Interviewer: The target is an Hpt domain-containing protein from Hominibacterium faecale, possibly just one domain of it: MAVLKEIFKKYGADYETTMSRFMGNEQMYLRILAMLPRDENLHKLDHALQAGDYQAAFDAAHTLKGMAGNLGLRSSLFSFFRSFFYLL

The starting design is a 64-residue minibinder: MIEEFMEEEEENPSSFLEGMEKFEKLIEKLPPEEHEKAARAFPRFFRLIIESFVEELEEELGIN

A model of the two together, with the target as the first chain:
Amino acid sequence: MAVLKEIFKKYGADYETTMSRFMGNEQMYLRILAMLPRDENLHKLDHALQAGDYQAAFDAAHTLKGMAGNLGLRSSLFSFFRSFFYLL
Amino acid sequence: MIEEFMEEEEENPSSFLEGMEKFEKLIEKLPPEEHEKAARAFPRFFRLIIESFVEELEEELGIN
């Protein structure tokens, strides 16, 4: 319990708020988190950036921000990255 | 510089918060002509950080 809270903190996630959202189901959280690296929107972001399609990249990054937020990952750094894409 | 950053992260992935801060500061130091290269590296960087989080949780929960 306390070790998991420390791991969450290390990765910028609030353990209590996040686990409340997943009804204390740590295994379900982990399964959903593990899907994020393989998510369609990460592929879309990668392809859009390689093609120089920055509107599509912005859209995919926005979706990823929302998904990360649902997983309790702090979005302040994604807001910075989103602004960076807008300037491109 | 972005290539060196990515090589270091692949060998020793940062935590999500730490990694995002490092990436942001790297972009701030880069001249504008390097920003597109940095942006193109982000999806791989993001994947590395999340996979590291998954691995630490798997180890602590006894799942592999």

Where do they meet?

Designer: On a largely hydrophobic, helical surface. The binder's third helix runs across target residues including Tyr11, Leu30, Leu33, Pro37 and Leu45, while its second helix reaches target Leu77, Phe80 and Phe84. All structures and binding effects here come from computational predictions of the complex, not measurements.

Interviewer: The first step combines p.Glu36Asp, p.Phe42Leu and p.Glu56Phe in the binder's third helix. What happens?

Designer: Predicted stability stays about the same. Asp36 keeps the hydrogen bond to target Tyr54, and Leu42 trades target Leu45 and Phe81 for Phe80 and Phe84. Phe56 rests on target Ile7, giving up glutamate's salt bridge to Lys10 and hydrogen bond to Tyr11. The starting design remains the parent sequence, which changes only when a step improves on it.

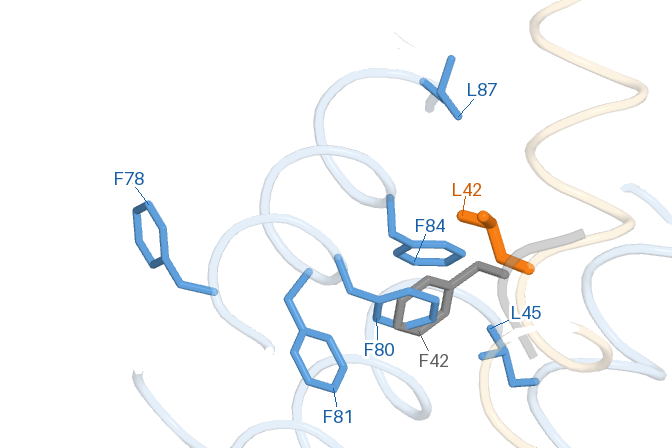
Close-up of p.Phe42Leu, with the old side chain gray, the new one orange, and target residues including Leu45, Phe80, Phe81 and Phe84 blue. The close-ups each come from a single predicted structure, whose polar contacts are dashed; the text counts only contacts that most of the models share.

Interviewer: What about p.Arg47Glu?

Designer: It is predicted to neither stabilize nor destabilize the complex. Arginine hydrogen-bonds to the backbone of target Pro37 and lies against Pro37 and Leu42. Glutamate keeps only the proline packing, so that bond seems dispensable here.

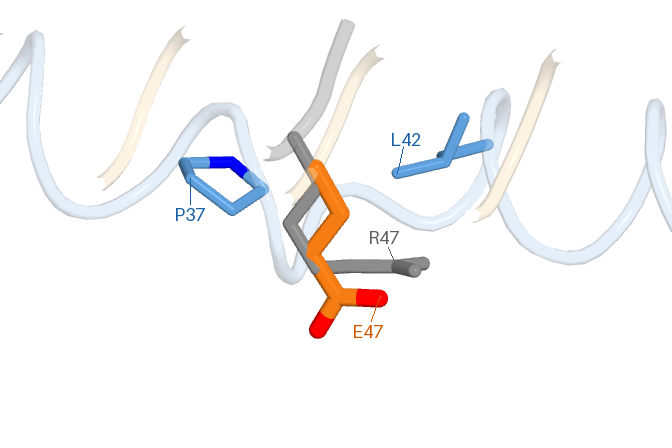
The p.Arg47Glu mutation beside target Pro37 and Leu42.

Interviewer: And p.Phe42Leu alone?

Designer: The modelled complex is about as stable as before. The side chain again moves from target Leu45 and Phe81 to Phe80 and Phe84, perhaps exchanging one hydrophobic patch for a comparable one.

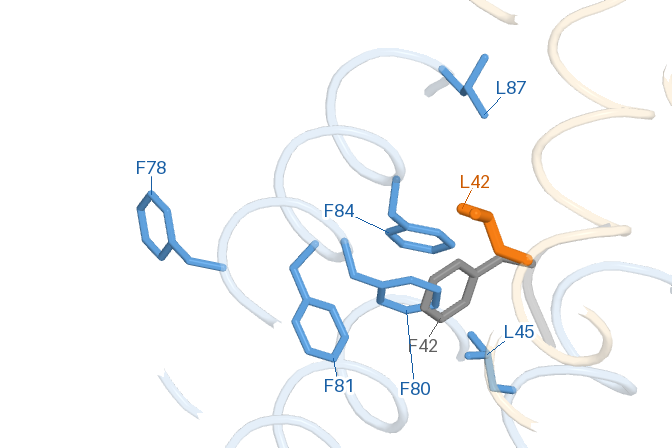
The p.Phe42Leu mutation among target Leu45, Phe80, Phe81 and Phe84.

Interviewer: What does p.Glu56Asp do?

Designer: It leaves predicted stability essentially unchanged. The shorter acid loses some packing against target Lys10 but retains the salt bridge to it and the hydrogen bond to Tyr11.

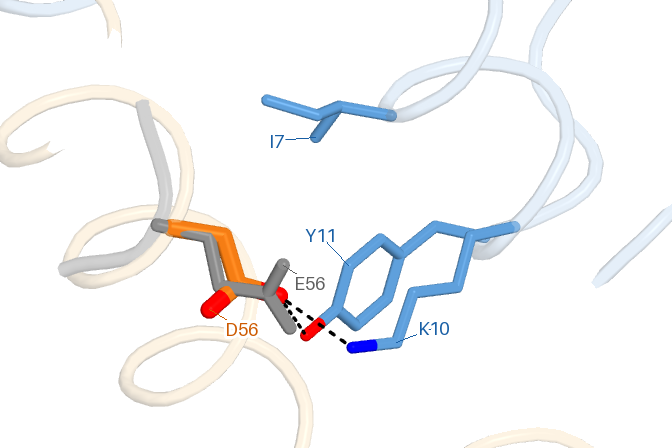
The p.Glu56Asp mutation with target Ile7, Lys10 and Tyr11.

Interviewer: How does p.Phe53Ser fare?

Designer: It is predicted to destabilize the complex greatly. The phenylalanine, on the third helix, sits among target Ile7, Phe8, Tyr11, Tyr29 and Leu33. With serine, the binder cannot be placed reliably, so its contacts are unknown. A small polar group probably leaves that hydrophobic pocket unfilled.

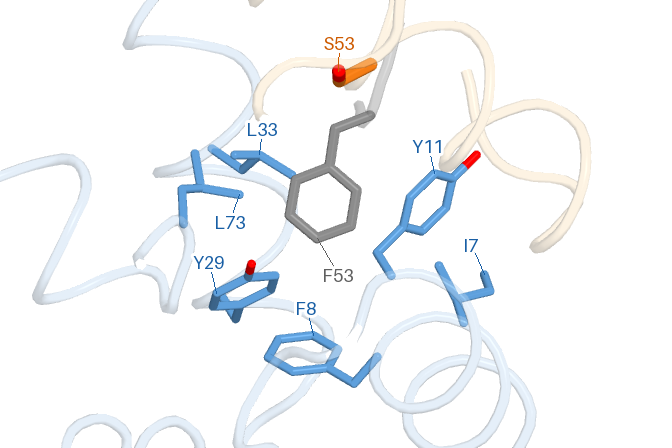
The p.Phe53Ser site amid target Ile7, Phe8, Tyr11, Tyr29 and Leu33.

Interviewer: In the second helix, what about p.Glu24Asn?

Designer: No appreciable change in stability is expected. Glutamate leans on target Phe80, whereas asparagine's amide hydrogen-bonds to target Ser79 and Ser83. The trade appears even.

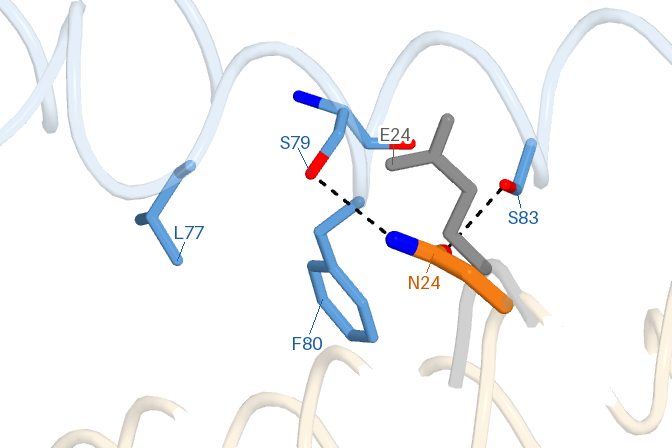
The p.Glu24Asn mutation near target Ser79, Phe80 and Ser83.

Interviewer: What comes of p.Glu56Ile?

Designer: Computed stability holds level. Isoleucine still touches target Tyr11, but its hydrocarbon side chain cannot form glutamate's hydrogen bond or salt bridge.

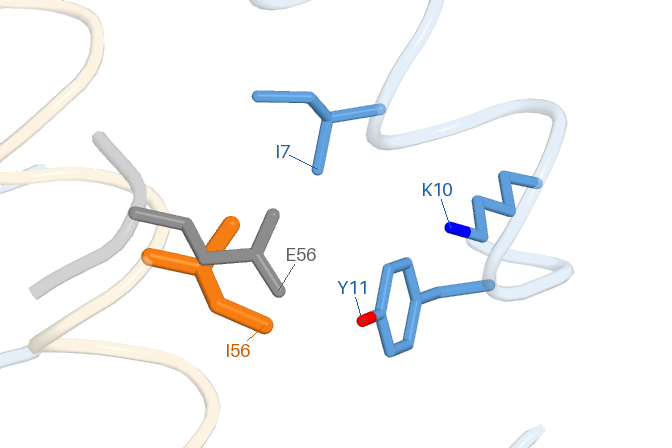
The p.Glu56Ile mutation beside target Ile7, Lys10 and Tyr11.

Interviewer: And p.Glu56Tyr?

Designer: This too is predicted to be neutral. The ring lies against target Ile7 in place of Lys10 and Tyr11, and binder Ser52 loses its hydrogen bond to target Tyr11. In this parent sequence, position 56 seems to accept quite different chemistries.

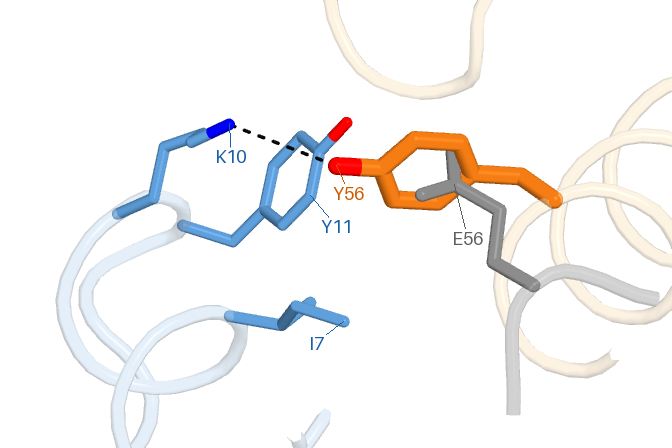
The p.Glu56Tyr mutation with target Ile7, Lys10 and Tyr11.

Interviewer: The next step joins p.His35Ala, p.Ser52Gln and p.Glu56Asp. What is the result?

Designer: Predicted stability is much the same, so the starting design is still the parent sequence. Each residue keeps its main target partners: Ala35 touches Phe84, Gln52 hydrogen-bonds to Tyr11, now through its own backbone, and Asp56 holds the polar links to Lys10 and Tyr11.

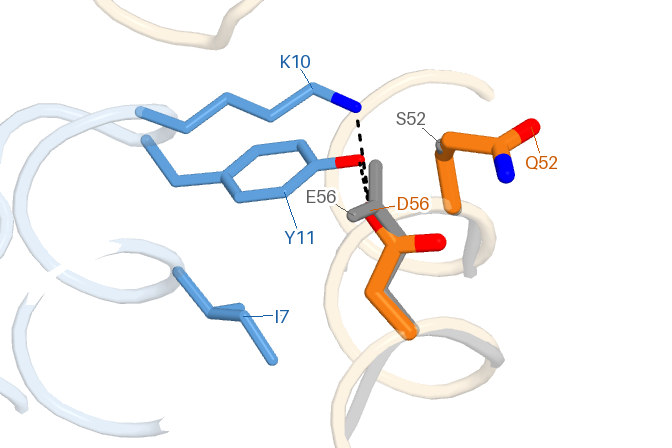
The p.Glu56Asp and p.Ser52Gln mutations near target Ile7, Lys10 and Tyr11.

Interviewer: What about p.Met20Ile, p.Glu24Asn and p.Glu51Met together?

Designer: They are predicted to stabilize the complex greatly, and all three enter the parent sequence. Position 20, on the second helix, shifts from target Leu77 to Phe80, a suitable partner for a branched hydrophobic residue. Asn24 leaves Phe80 to hydrogen-bond with target Ser79 and Ser83, and Met51 offers target Pro37 an uncharged neighbour in place of glutamate. Binder Ile27 and His35 also reach target Tyr86. Since p.Glu24Asn alone is neutral, the gain presumably needs at least one of the others, but neither is isolated.

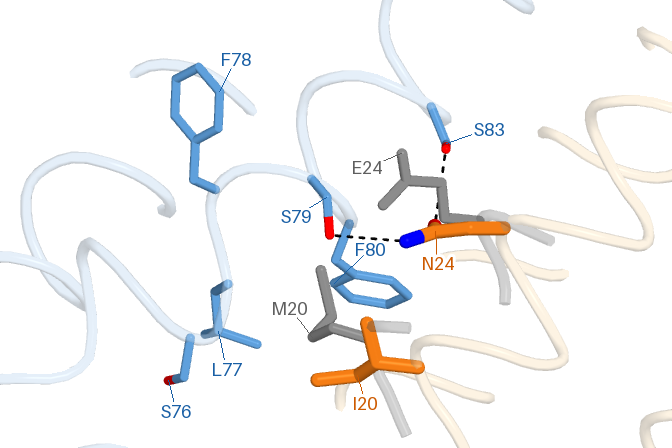
The p.Glu24Asn and p.Met20Ile mutations with target Leu77, Ser79, Phe80 and Ser83.

Interviewer: On that parent sequence, what does p.Phe53Leu do?

Designer: It is predicted to stabilize the complex and is carried forward. Leucine keeps target Tyr11, Leu33 and Leu73 while releasing Ile7, Phe8 and Tyr29. Elsewhere, binder Leu17 settles against target Lys10 and Tyr11, though binder Arg47 loses a salt bridge to target Asp46. Given the serine result, the pocket seems to need hydrophobic bulk but not a ring, and leucine may let the helices seat better.

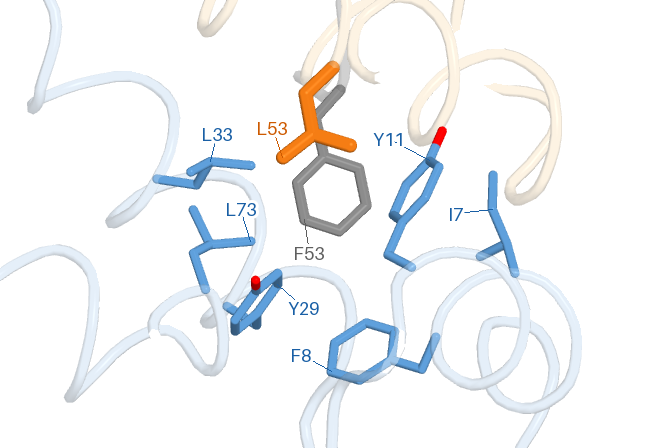
The p.Phe53Leu mutation among target Ile7, Phe8, Tyr11, Tyr29, Leu33 and Leu73.

Interviewer: How about p.His35Gln?

Designer: The prediction is that it destabilizes the complex, so histidine stays. Early in the third helix, His35 touches target Tyr86 and Leu87, while glutamine keeps only Leu87. Binder Ile27 also loses target Tyr86, and binder Ala38 loses Leu87. The flat ring may help organize this corner.

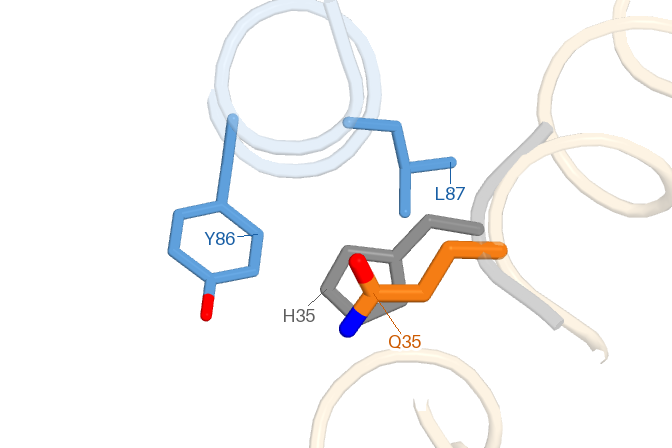
The p.His35Gln mutation beside target Tyr86 and Leu87.

Interviewer: What follows from p.Phe16Ile, p.Leu30Ile and p.Phe46Trp?

Designer: A large destabilization is predicted, and the set is dropped. In the parent sequence, Phe16 contacts target Tyr11, Leu73, Ser76 and Leu77, the binder's loop residue Leu30 grazes target Leu87, and Phe46 nestles among target Leu36, Leu42, Phe80 and Phe81. The variant has no trustworthy bound arrangement. Tryptophan might crowd its pocket, or isoleucine underfill the space at 16, but the effects cannot be separated.

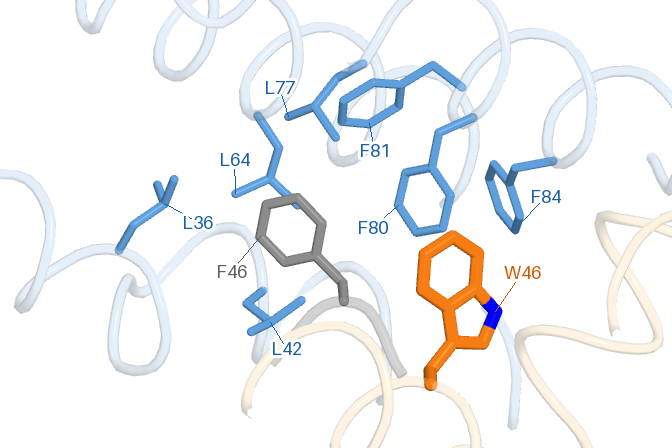
The p.Phe46Trp mutation, with the variant laid onto the earlier design's pose, among target Leu36, Leu42, Phe80 and Phe81.

Interviewer: And p.Phe16Trp with p.Leu30Ile and p.Arg47Gln?

Designer: These are also expected to destabilize the complex severely, and none is kept. Trp16 holds target Tyr11, Leu73 and Ser76 but loses Leu77, while Ile30 and Gln47 preserve their predecessors' contacts. Binder Leu17, Ile27 and Val54 lose some packing. Those changes do not clearly explain so large a drop. Both this step and the previous one replace Phe16 and include p.Leu30Ile, so either could contribute.

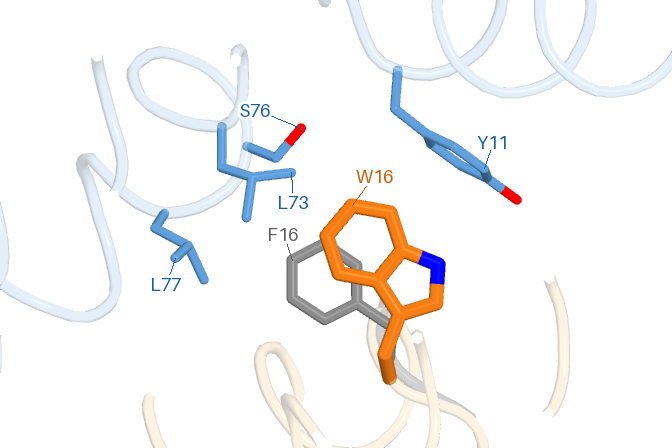
The p.Phe16Trp mutation with target Tyr11, Leu73, Ser76 and Leu77.

Interviewer: What does p.Glu56Asp do in the current parent sequence?

Designer: Here it is predicted to destabilize the complex, so glutamate remains. Glu56 hydrogen-bonds to target Tyr11, which aspartate now scarcely reaches. In the starting design aspartate keeps that bond, and other residues lose it without penalty, so both reach and importance seem to depend on the surrounding sequence.

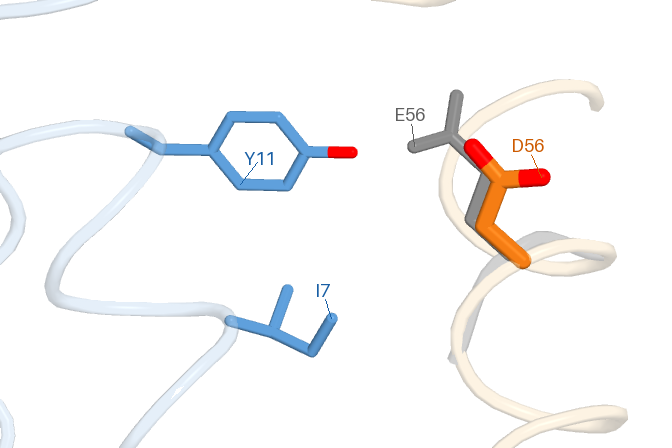
The p.Glu56Asp mutation near target Ile7 and Tyr11.

Interviewer: What about p.Leu61Glu, toward the end of the third helix?

Designer: It strongly destabilizes the modelled complex and is discarded. Leucine covers target Val3, Leu4, Glu26 and Leu30. Glutamate forfeits that packing and puts a negative charge near target Glu26, so lost burial and repulsion probably both contribute.

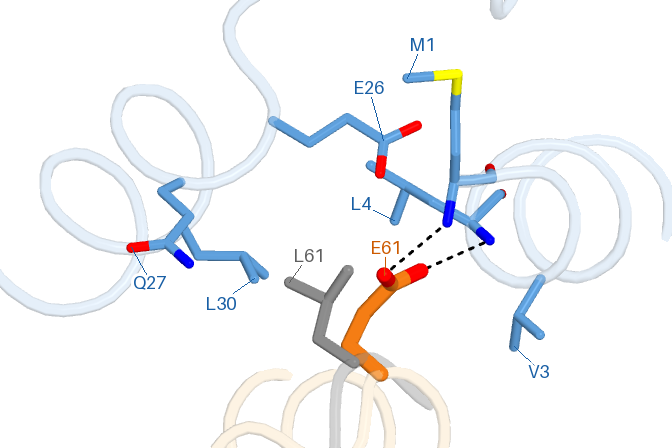
The p.Leu61Glu mutation among target Val3, Leu4, Glu26 and Leu30.

Interviewer: How does p.Asn24Val turn out?

Designer: Predicted stability hardly moves, and asparagine stays. Valine still rests on target Ser79 but cannot make the hydrogen bonds to Ser79 and Ser83, suggesting they are not essential.

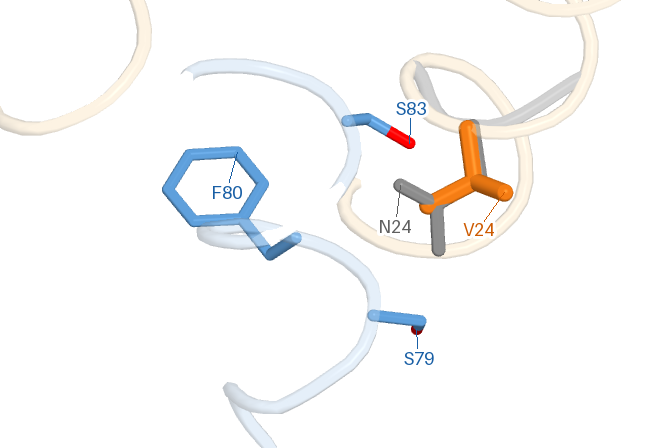
The p.Asn24Val mutation beside target Ser79, Phe80 and Ser83.

Interviewer: And the combination of p.Ile20Leu, p.Ile27Leu and p.Glu58Leu?

Designer: It is predicted to destabilize the complex sharply and is not adopted. Leu20 retains target Leu77 and Phe80, and position 58 only brushes target Leu30 either way. Ile27 fits against target Ser83, Tyr86 and Leu87, whereas Leu27 merely skims Ser83 and Leu87. Binder Phe23 and Asn24 lose contacts too. Altered side-chain branching may unsettle the second helix, though no single mutation can be blamed.

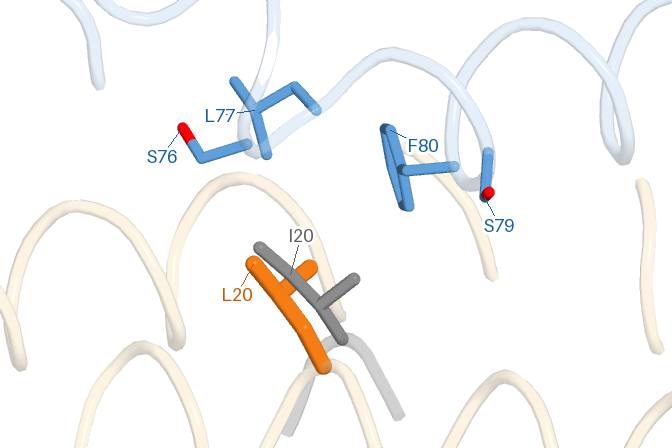
The p.Ile20Leu mutation with target Ser76, Leu77, Ser79 and Phe80.

Interviewer: Which design comes out best overall?

Designer: The one carrying p.Met20Ile, p.Glu24Asn, p.Glu51Met and p.Phe53Leu. Its interface is confidently modelled, and its complex is predicted to be far more stable than the starting one. Its sequence is: MIEEFMEEEEENPSSFLEGIEKFNKLIEKLPPEEHEKAARAFPRFFRLIIMSLVEELEEELGIN

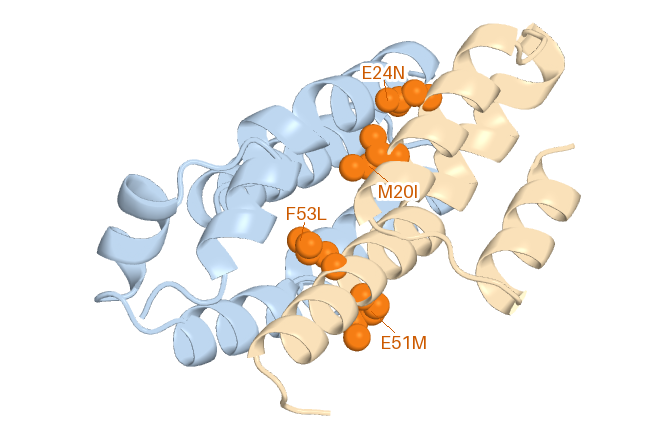
The whole final complex, with the target pale blue, the binder pale orange and side chains that differ from the start as orange spheres.

Interviewer: So what does this target want from a binder?

Designer: The predictions favor a broad hydrophobic face across two helices. Single mutations give the clearest evidence. Binder position 53 needs a sizeable hydrophobic side chain against target Tyr11, Leu33 and Leu73, with leucine preferred to phenylalanine. Position 61 favors leucine over an acid near target Glu26. In the improved design, histidine suits position 35 beside target Tyr86 and Leu87, and glutamate gives position 56 the reach to target Tyr11.

Grouped mutations support, less directly, phenylalanine at binder positions 16 and 46, isoleucine at 20 and 27, and methionine at 51. Positions 24, 42 and 47 tolerate the single substitutions tried. The predictions argue against a small polar residue at 53, a negative charge at 61, and assuming that a conservative swap is harmless, even one that is neutral in an earlier parent sequence.